# Refining an antibody Fv against an AraC/XylS-type protein

A threonine on a strand of the target, an HTH araC/xylS-type domain-containing protein from Alphaproteobacteria, lay between the starting antibody's CDR-H2 and CDR-H3 loops. All structures and binding effects here came from calculation, with nothing measured.

Target: MVAYNFQAQFAPDVESGRKRQTIRRDGKRRHARPGEAVQLYTGMRTKGCRQLGTGICTTSTYCAIREDGITLGNHPKVNIAEFARADGFRDFDHMKQWFRETHGLPFTGRLIAWEPQSS

Starting Fv: VH: EVQLVESGAEVKKPGSSVKVSCMASGGSSTVTVYSWVRQAPGQGLEWMGGINSFIGYPNYAQKFQGRVTITADASTSTVYMELSSLRSEDTAVYYCARYSFLRKGGQYFLEMAVWGQGTTVTVSS VL: QSALTQPASLSGSPGQSITISCSGSSSDMGDDNEVSWYQQHPGKAPKLIIYDVSTRPSGVSDRLSGSKSGTTASLTISGLQAEDEADYYCSSMNIELIIVFGGGTKLTVL

Predicted structure:
């Protein structure tokens, strides 16, 4: 079981099931593997902590966000506009700016996707 | 029950391309992950790649990188495999397989539990 | 050729037990790899018979069992019957769903 926190701006899309993926930095805690349950939250480590839903991981793969594009596993080409929208952004410029300000670019980590479960 | 129906047999010339379709029908399933697996006559199974059709991003076996393109149309529950620069050794049956969540206790496993009937592709001059 | 090594053929008599081996490198058959087995009758698509080393999907006979020690997996079929005559493939899958297959074993029931 792995828990993921979402900023308030992404919470409605996660709760509705429109956003079924997240891009996270590799760190000391391991990420979900395919078949593993995921717990989705907003406001973690605050009094406003709320569960947005649950899912079962379907995808866990390398992801890099660069100024000039996106690398996703061994995919030869990524539709960056569609990828950005799937992750909850208007377009790649919006996604790129958010990642630049929040984490810095290039950003490397892992794409985690899940199939939502009914709450 | 989910069923996978693949497109019909193909006869192709060397140097051309083939595109095989695989449509899911019947049943209800929330899993959108597929694989393509081929089998040359008298030979074993060979994984070519897969795709999560909801997010649209394929993953390929190294041997086929650069020649194979796997795509999906989630609105029609169809996945496609296109193999280019065909040669005689590409003569094979091409299977699609759809992943299912199989439950063991409180845990799920993502497994290729549903297979299409296979599409025979013959490459000859 | 194949990343996973299986014997090319095996035979057994009705009622006997037979074990098919499947060996690979630590990168293909290590602790982080998921091992599955498939049965294929002539002219048919493969059928998943074992996943996660030893677990049978619903509807698969309890005469089929799987195990793994180190980088070698084994499929055992007890009480051999005519319908067990088929090709058998092992596979491994990593976290990114990259799959490799064994070369296959033709099982003959005599």
């Amino acid at each position: 079981m792995v828990a993921y926190n979402f900023q308030a701006q992404f919470a409605p899309d996660v709760e509705s099931g429109r956003k079924r993926q997240t891009i996270r930095r590799d760190g000391k805690r391991r990420h979900a593997r395919p078949g593993e349950a995921v717990q989705l939250y907003t406001g973690m480590r605050t009094k406003g902590c709320r569960q947005l839903g649950t899912g079962i991981c379907t995808t866990s793969t390398y992801c890099a966000i660069r100024e000039d594009g996106i690398t996703l596993g061994n995919h030869p080409k990524v539709n960056i506009a569609e990828f950005a929208r799937a992750d909850g952004f208007r377009d790649f410029d919006h996604m790129k700016q958010w990642f630049r300000e929040t984490h810095g670019l290039p950003f490397t980590g892992r794409l985690i996707a899940w199939e939502p479960q009914s709450s | 029950e989910v069923q996978l129906v693949e497109s019909g047999a193909e006869v192709k010339k060397p140097g051309s391309s083939v595109k095989v379709s695989c449509m899911a029908s019947g049943g209800s399933s929330t899993v959108t992950v597929y694989s393509w697996v081929r089998q040359a006559p008298g030979q074993g199974l060979e994984w070519m790649g897969g795709i999560n059709s909801f997010i649209g991003y394929p993953n390929y076996a190294q041997k086929f990188q650069g020649r194979v393109t796997i795509t999906a149309d989630a609105s029609t529950s169809t996945v496609y495999m296109e193999l280019s620069s065909l040669r005689s050794e590409d003569t094979a049956v091409y299977y699609c397989a759809r992943y299912s969540f199989l439950r063991k206790g409180g845990q799920y496993f993502l497994e290729m539990a549903v297979w299409g009937q296979g599409t025979t592709v013959t490459v000859s001059s | 050729q194949s990343a996973l090594t299986q014997p090319a053929s095996l035979s057994g008599s009705p009622g006997q037990s037979i074990t098919i081996s499947c060996s690979g490198s630590s990168s293909d058959m290590g602790d982080d790899n998921e091992v599955s087995w498939y049965q294929q009758h002539p002219g048919k698509a493969p059928k998943l018979i074992i996943y996660d080393v030893s677990t049978r999907p619903s509807g698969v006979s309890d005469r089929l069992s799987g195990s793994k020690s180190g980088t070698t997996a084994s499929l055992t079929i007890s009480g051999l019957q005519a319908e067990d005559e088929a090709d058998y493939y092992c596979s491994s899958m990593n976290i990114e769903l990259i799959i490799v297959f064994g070369g296959g074993t033709k099982l003959t029931v005599l």

HC and LC mark the antibody's heavy and light chains, each numbered sequentially. The baseline means the best design up to that point.

## Design 1

HC p.Thr32Ser/p.Phe54Trp/p.Tyr57Phe was combined with LC p.Glu34Tyr. HC Phe54 had rested on target Arg20, and HC Tyr57 on target Leu72, His75 and Phe83; the other two had no steady contact. Predicted affinity increased, and this became the baseline.

HC Ser32 hydrogen-bonded to target Glu115, and LC Tyr34 to the backbone of target Pro34. HC Trp54 stayed on target Arg20, and HC Phe57 kept target Leu72 and His75. The new bonds or the broader tryptophan ring may have helped, but no replacement was isolated.

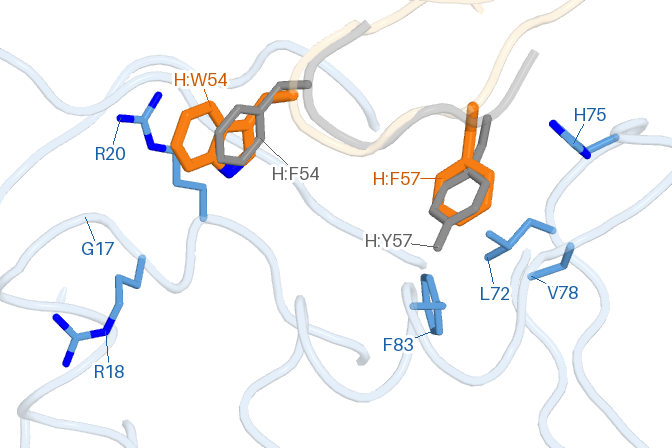
HC p.Phe54Trp/p.Tyr57Phe near target Arg20, Leu72 and His75, with old side chains gray, new ones orange and target residues blue. Each close-up shows one of several predicted models, with close polar atoms joined by dashes; the discussion ignores those that don't recur across predictions.

## Design 2

In HC p.Val31Lys/p.Tyr108Asn, the valine had grazed target Glu115 and the tyrosine had leaned on target Ile56. Predicted binding was much weaker, so both were dropped.

No reliable pose emerged. Asparagine may have been too small and polar to cover the isoleucine, though the lysine could also have been responsible.

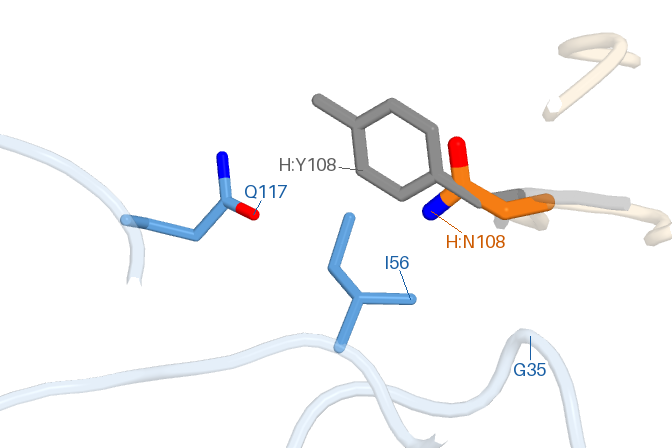
HC p.Tyr108Asn beside target Gly35 and Ile56.

## Design 3

HC p.Gly56Asn and LC p.Met93Ala replaced residues with no lasting target contact. The result was a far better predicted binder, and both were carried forward.

HC Asn56 hydrogen-bonded to target Glu82, a helix residue whose carboxylate suits an amide donor, although later models showed only a marginal contact. LC Ala93 made no steady contact. Elsewhere, LC Tyr34 settled against target Arg33 and HC Ser32 lost its bonds to target Glu115. Either replacement could have contributed, perhaps by reshaping its loop.

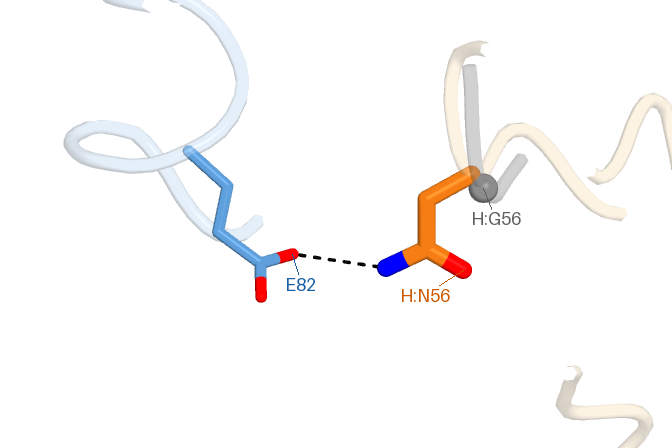
HC p.Gly56Asn and target Glu82.

## Design 4

HC p.Pro58Thr changed a CDR-H2 proline that had sat against target His75. Predicted affinity was higher, making this the new baseline.

HC Thr58 kept that packing and added backbone and side-chain hydrogen bonds to the histidine. Proline has neither a backbone NH nor a hydroxyl, so the new polar groups probably explained the gain.

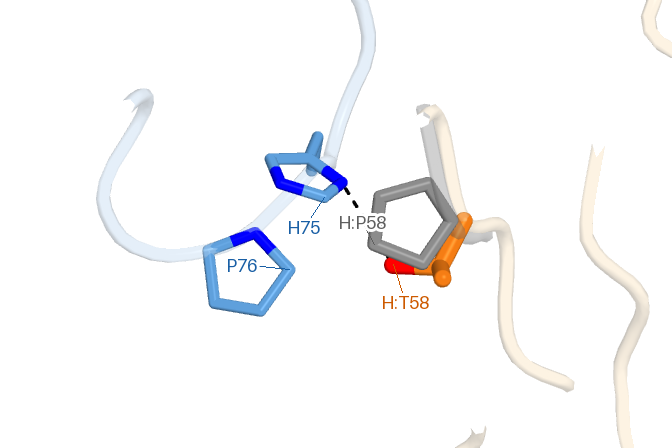
HC p.Pro58Thr next to target His75 and Pro76.

## Design 5

HC p.Val31Thr came with LC p.Ile95Val. The valine had just brushed target Glu115, while the isoleucine had packed against target Arg33. Predicted affinity decreased, and the baseline stood.

Both new residues kept those contacts, while HC Thr30 slipped off target Glu115. A shorter side chain might have covered the arginine less well, but the contacts offered no clear explanation.

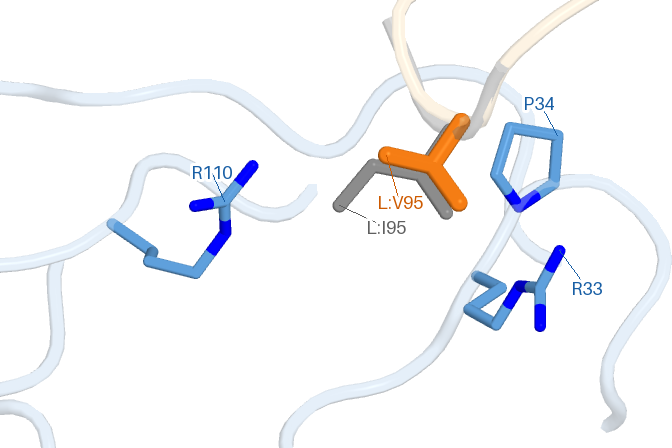
LC p.Ile95Val among target Arg33, Pro34 and Arg110.

## Design 6

Next came HC p.Phe57Leu/p.Thr58Val. The phenylalanine had spanned target Thr59, Thr61, Leu72 and His75, and the threonine had hydrogen-bonded to His75. The pair was computed to be unfavorable and was discarded.

HC Leu57 no longer reached the target threonines. HC Val58 kept the backbone bond and touched target Pro76, but lacked a hydroxyl for the side-chain bond. HC Ile55 also left target Ala113. Reduced coverage and the missing hydroxyl were both plausible costs.

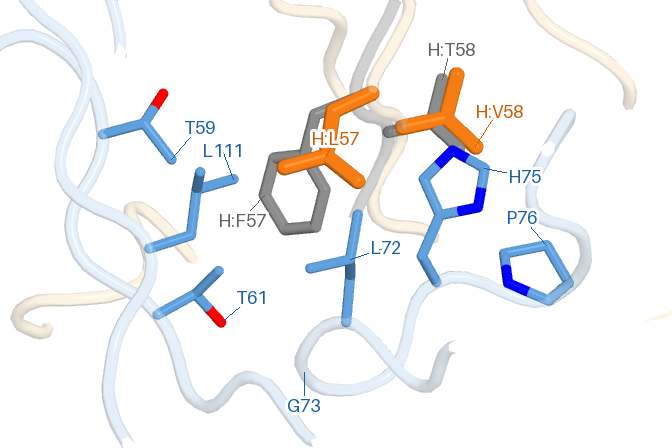
HC p.Phe57Leu/p.Thr58Val with target Thr59, Thr61, Leu72 and His75.

## Design 7

HC p.Trp54Phe/p.Asn56Gly/p.Leu110Phe was joined by LC p.Ala93Gln. HC Trp54 had lain on target Arg20, HC Asn56 at the fringe of target His75 and Glu82, and HC Leu110 on target Thr58; LC Ala93 had no steady partner. Predicted affinity was far lower, and none was kept.

HC Phe54 still met target Arg20, and HC Phe110 added target Pro34, but HC Val33 lost target Thr58. The larger ring may have disturbed packing around that threonine. Undoing two earlier replacements or enlarging LC 93 could equally have mattered.

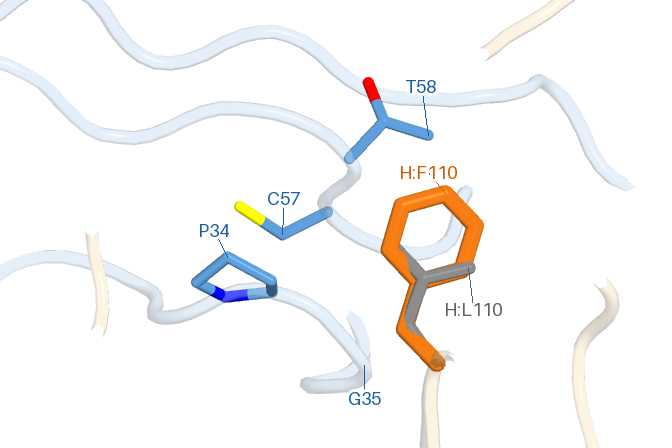
HC p.Leu110Phe near target Pro34 and Thr58.

## Design 8

HC p.Leu110Asp alone altered the CDR-H3 leucine resting on target Thr58. Predicted affinity decreased sharply, leaving the baseline in place.

The complex could not be modelled with confidence. Aspartate probably removed nonpolar packing against the threonine and put a charge where it would be costly to bury.

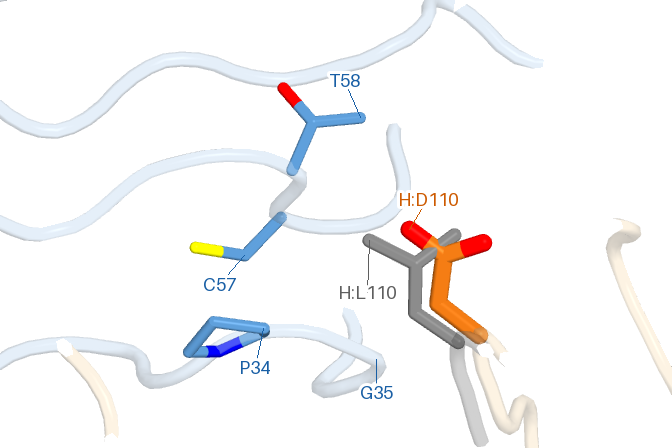
HC p.Leu110Asp, overlaid on the baseline pose, beside target Pro34 and Thr58.

## Design 9

HC p.Thr30Ser removed a methyl group from a CDR-H1 residue touching target Glu115. Predicted binding was essentially unchanged, and the threonine stayed.

Serine made the same contact, suggesting that the methyl contributed little.

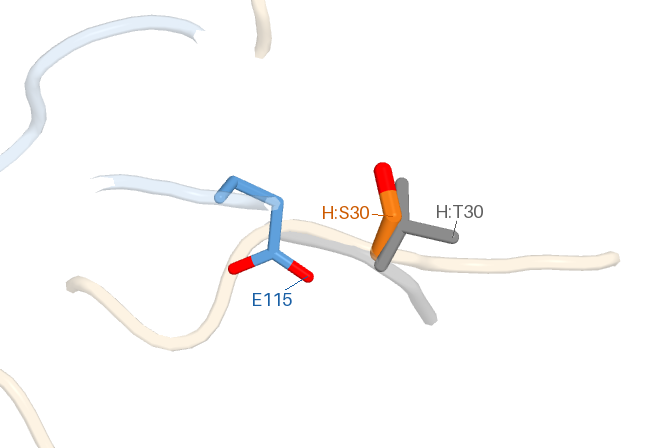
HC p.Thr30Ser and target Glu115.

## Design 10

In HC p.Asn52Gln/p.Phe109Gln, the asparagine had hydrogen-bonded to target Thr58 and Thr59, while the phenylalanine had no regular contact. This was a poorer predicted binder and was set aside.

HC Gln52 bonded to and packed against target Thr58 but lost Thr59. HC Gln109 only skimmed target Gly35, and HC Thr30 left target Glu115. The longer amide may have been badly spaced for bridging the threonines, although the phenylalanine might also have supported its own loop.

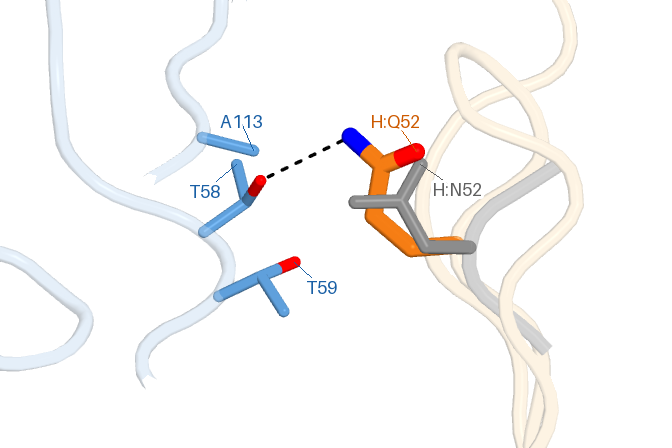
HC p.Asn52Gln facing target Thr58 and Thr59.

## Design 11

HC p.Phe57Trp/p.Asn59Asp changed the ring covering target Thr59, Thr61, Leu72 and His75, plus an asparagine in faint contact with target Asn74. The combination was computed to be strongly unfavorable, so the baseline remained.

There was no trustworthy pose to inspect. Tryptophan may have been too bulky, or the new negative charge poorly tolerated.

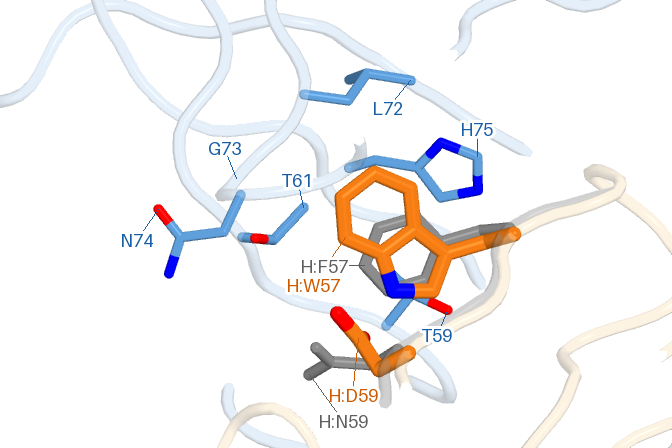
HC p.Phe57Trp/p.Asn59Asp near target Thr61, Leu72, Asn74 and His75.

## Design 12

HC p.Gly106Ser and LC p.Asn94Asp involved CDR3 residues without steady target contacts. Predicted affinity stayed about level, and neither was adopted.

Neither new side chain engaged the target. HC Thr30 again lost target Glu115, suggesting that this contact was dispensable.

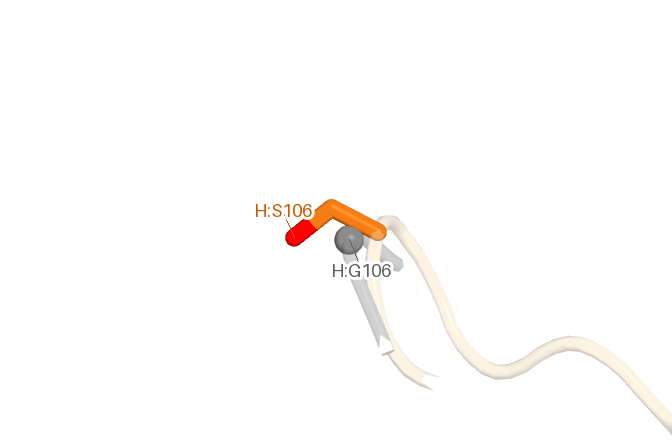
HC p.Gly106Ser, with no target residue near enough to draw.

## Design 13

HC p.Thr30Pro/p.Phe101Tyr/p.Tyr108Arg accompanied LC p.Leu97Val. HC Thr30 had touched target Glu115; HC Phe101, target Ile56, Thr58 and Glu115; HC Tyr108, target Ile56; and LC Leu97, target Pro34. Predicted binding was substantially weaker, and all were rejected.

HC Tyr101 gained a hydrogen bond to target Glu115 but lost Thr58, while HC Pro30 made no steady contact. HC Arg108 and LC Val97 kept their partners, and HC Trp54 picked up target Glu115 and Pro116. These additions may have been poor compensation for leaving target Thr58 and placing a charge beside Ile56, though the individual effects were unresolved.

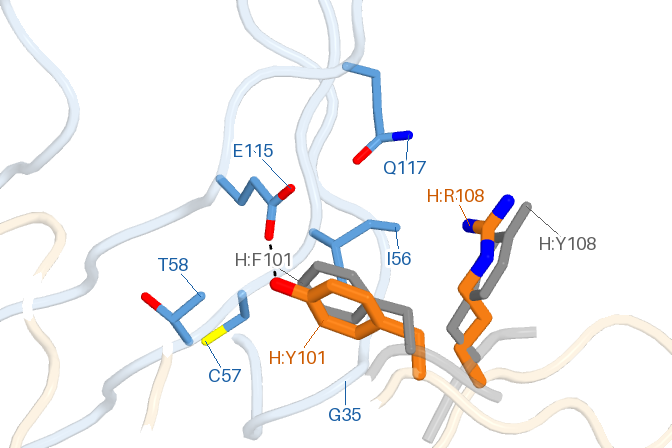
HC p.Phe101Tyr/p.Tyr108Arg around target Ile56, Thr58 and Glu115.

## Design 14

HC p.Thr30Asn/p.Asn59Lys was paired with LC p.Tyr34Thr/p.Leu97Tyr. HC Thr30 had met target Glu115, and HC Asn59 had grazed target Asn74. LC Tyr34 had hydrogen-bonded to target Arg33 and the Pro34 backbone, while LC Leu97 had packed on that proline. Predicted affinity was much lower, and the baseline held.

No dependable pose was found. Shortening LC 34 while enlarging LC 97 may have spoiled the fit around this target loop, but the HC replacements could not be excluded.

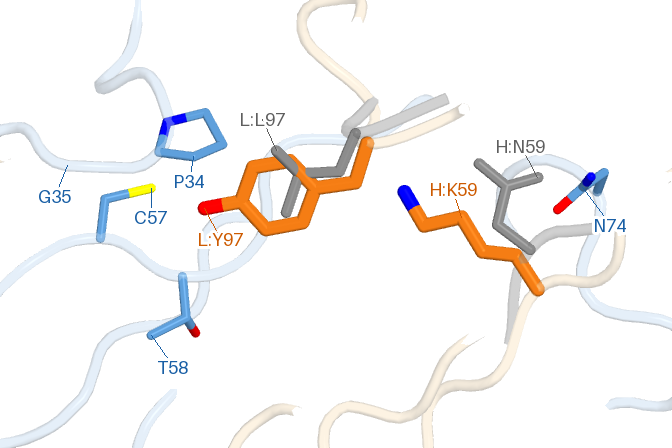
LC p.Leu97Tyr and HC p.Asn59Lys with target Pro34 and Asn74.

## What the target wants from a binder

Design 4 was the best overall, a far better predicted binder than the start, with a confidently modelled interface. It carried HC p.Thr32Ser/p.Phe54Trp/p.Gly56Asn/p.Tyr57Phe/p.Pro58Thr and LC p.Glu34Tyr/p.Met93Ala.

Final Fv: VH: EVQLVESGAEVKKPGSSVKVSCMASGGSSTVSVYSWVRQAPGQGLEWMGGINSWINFTNYAQKFQGRVTITADASTSTVYMELSSLRSEDTAVYYCARYSFLRKGGQYFLEMAVWGQGTTVTVSS VL: QSALTQPASLSGSPGQSITISCSGSSSDMGDDNYVSWYQQHPGKAPKLIIYDVSTRPSGVSDRLSGSKSGTTASLTISGLQAEDEADYYCSSANIELIIVFGGGTKLTVL

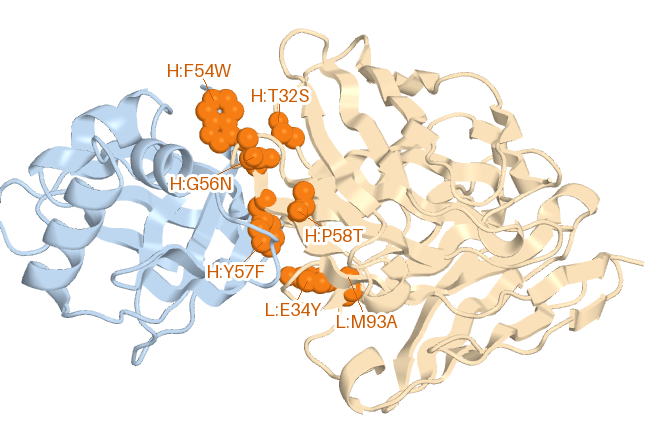
The final complex, with the target pale blue, the antibody pale orange and side chains differing from the start as orange spheres.

The predictions favored nonpolar cover over target Ile56 and Thr58, from HC Val33, Phe101, Tyr108 and Leu110, with the short amide of HC Asn52 bridging target Thr58 and Thr59. Around target Leu72 and His75, they favored a phenyl ring at HC 57 and a hydrogen-bonding threonine at HC 58. HC Trp54 over target Arg20, HC Asn56 near target Glu82 and a small LC 93 accompanied predicted gains, but were never tested singly.

On the light chain, the favored model placed LC Tyr34, Ile95 and Leu97 around target Arg33 and Pro34. Salt bridges ran from LC Asp32 to target Arg33 and from LC Glu96 to target Arg110, though neither acid was varied.

The clearest thing to avoid was an acid at HC 110. With less certainty, the predictions also disfavored resizing the ring at HC 57, lengthening HC 52, or exchanging the ring at HC 108 for a polar or charged side chain.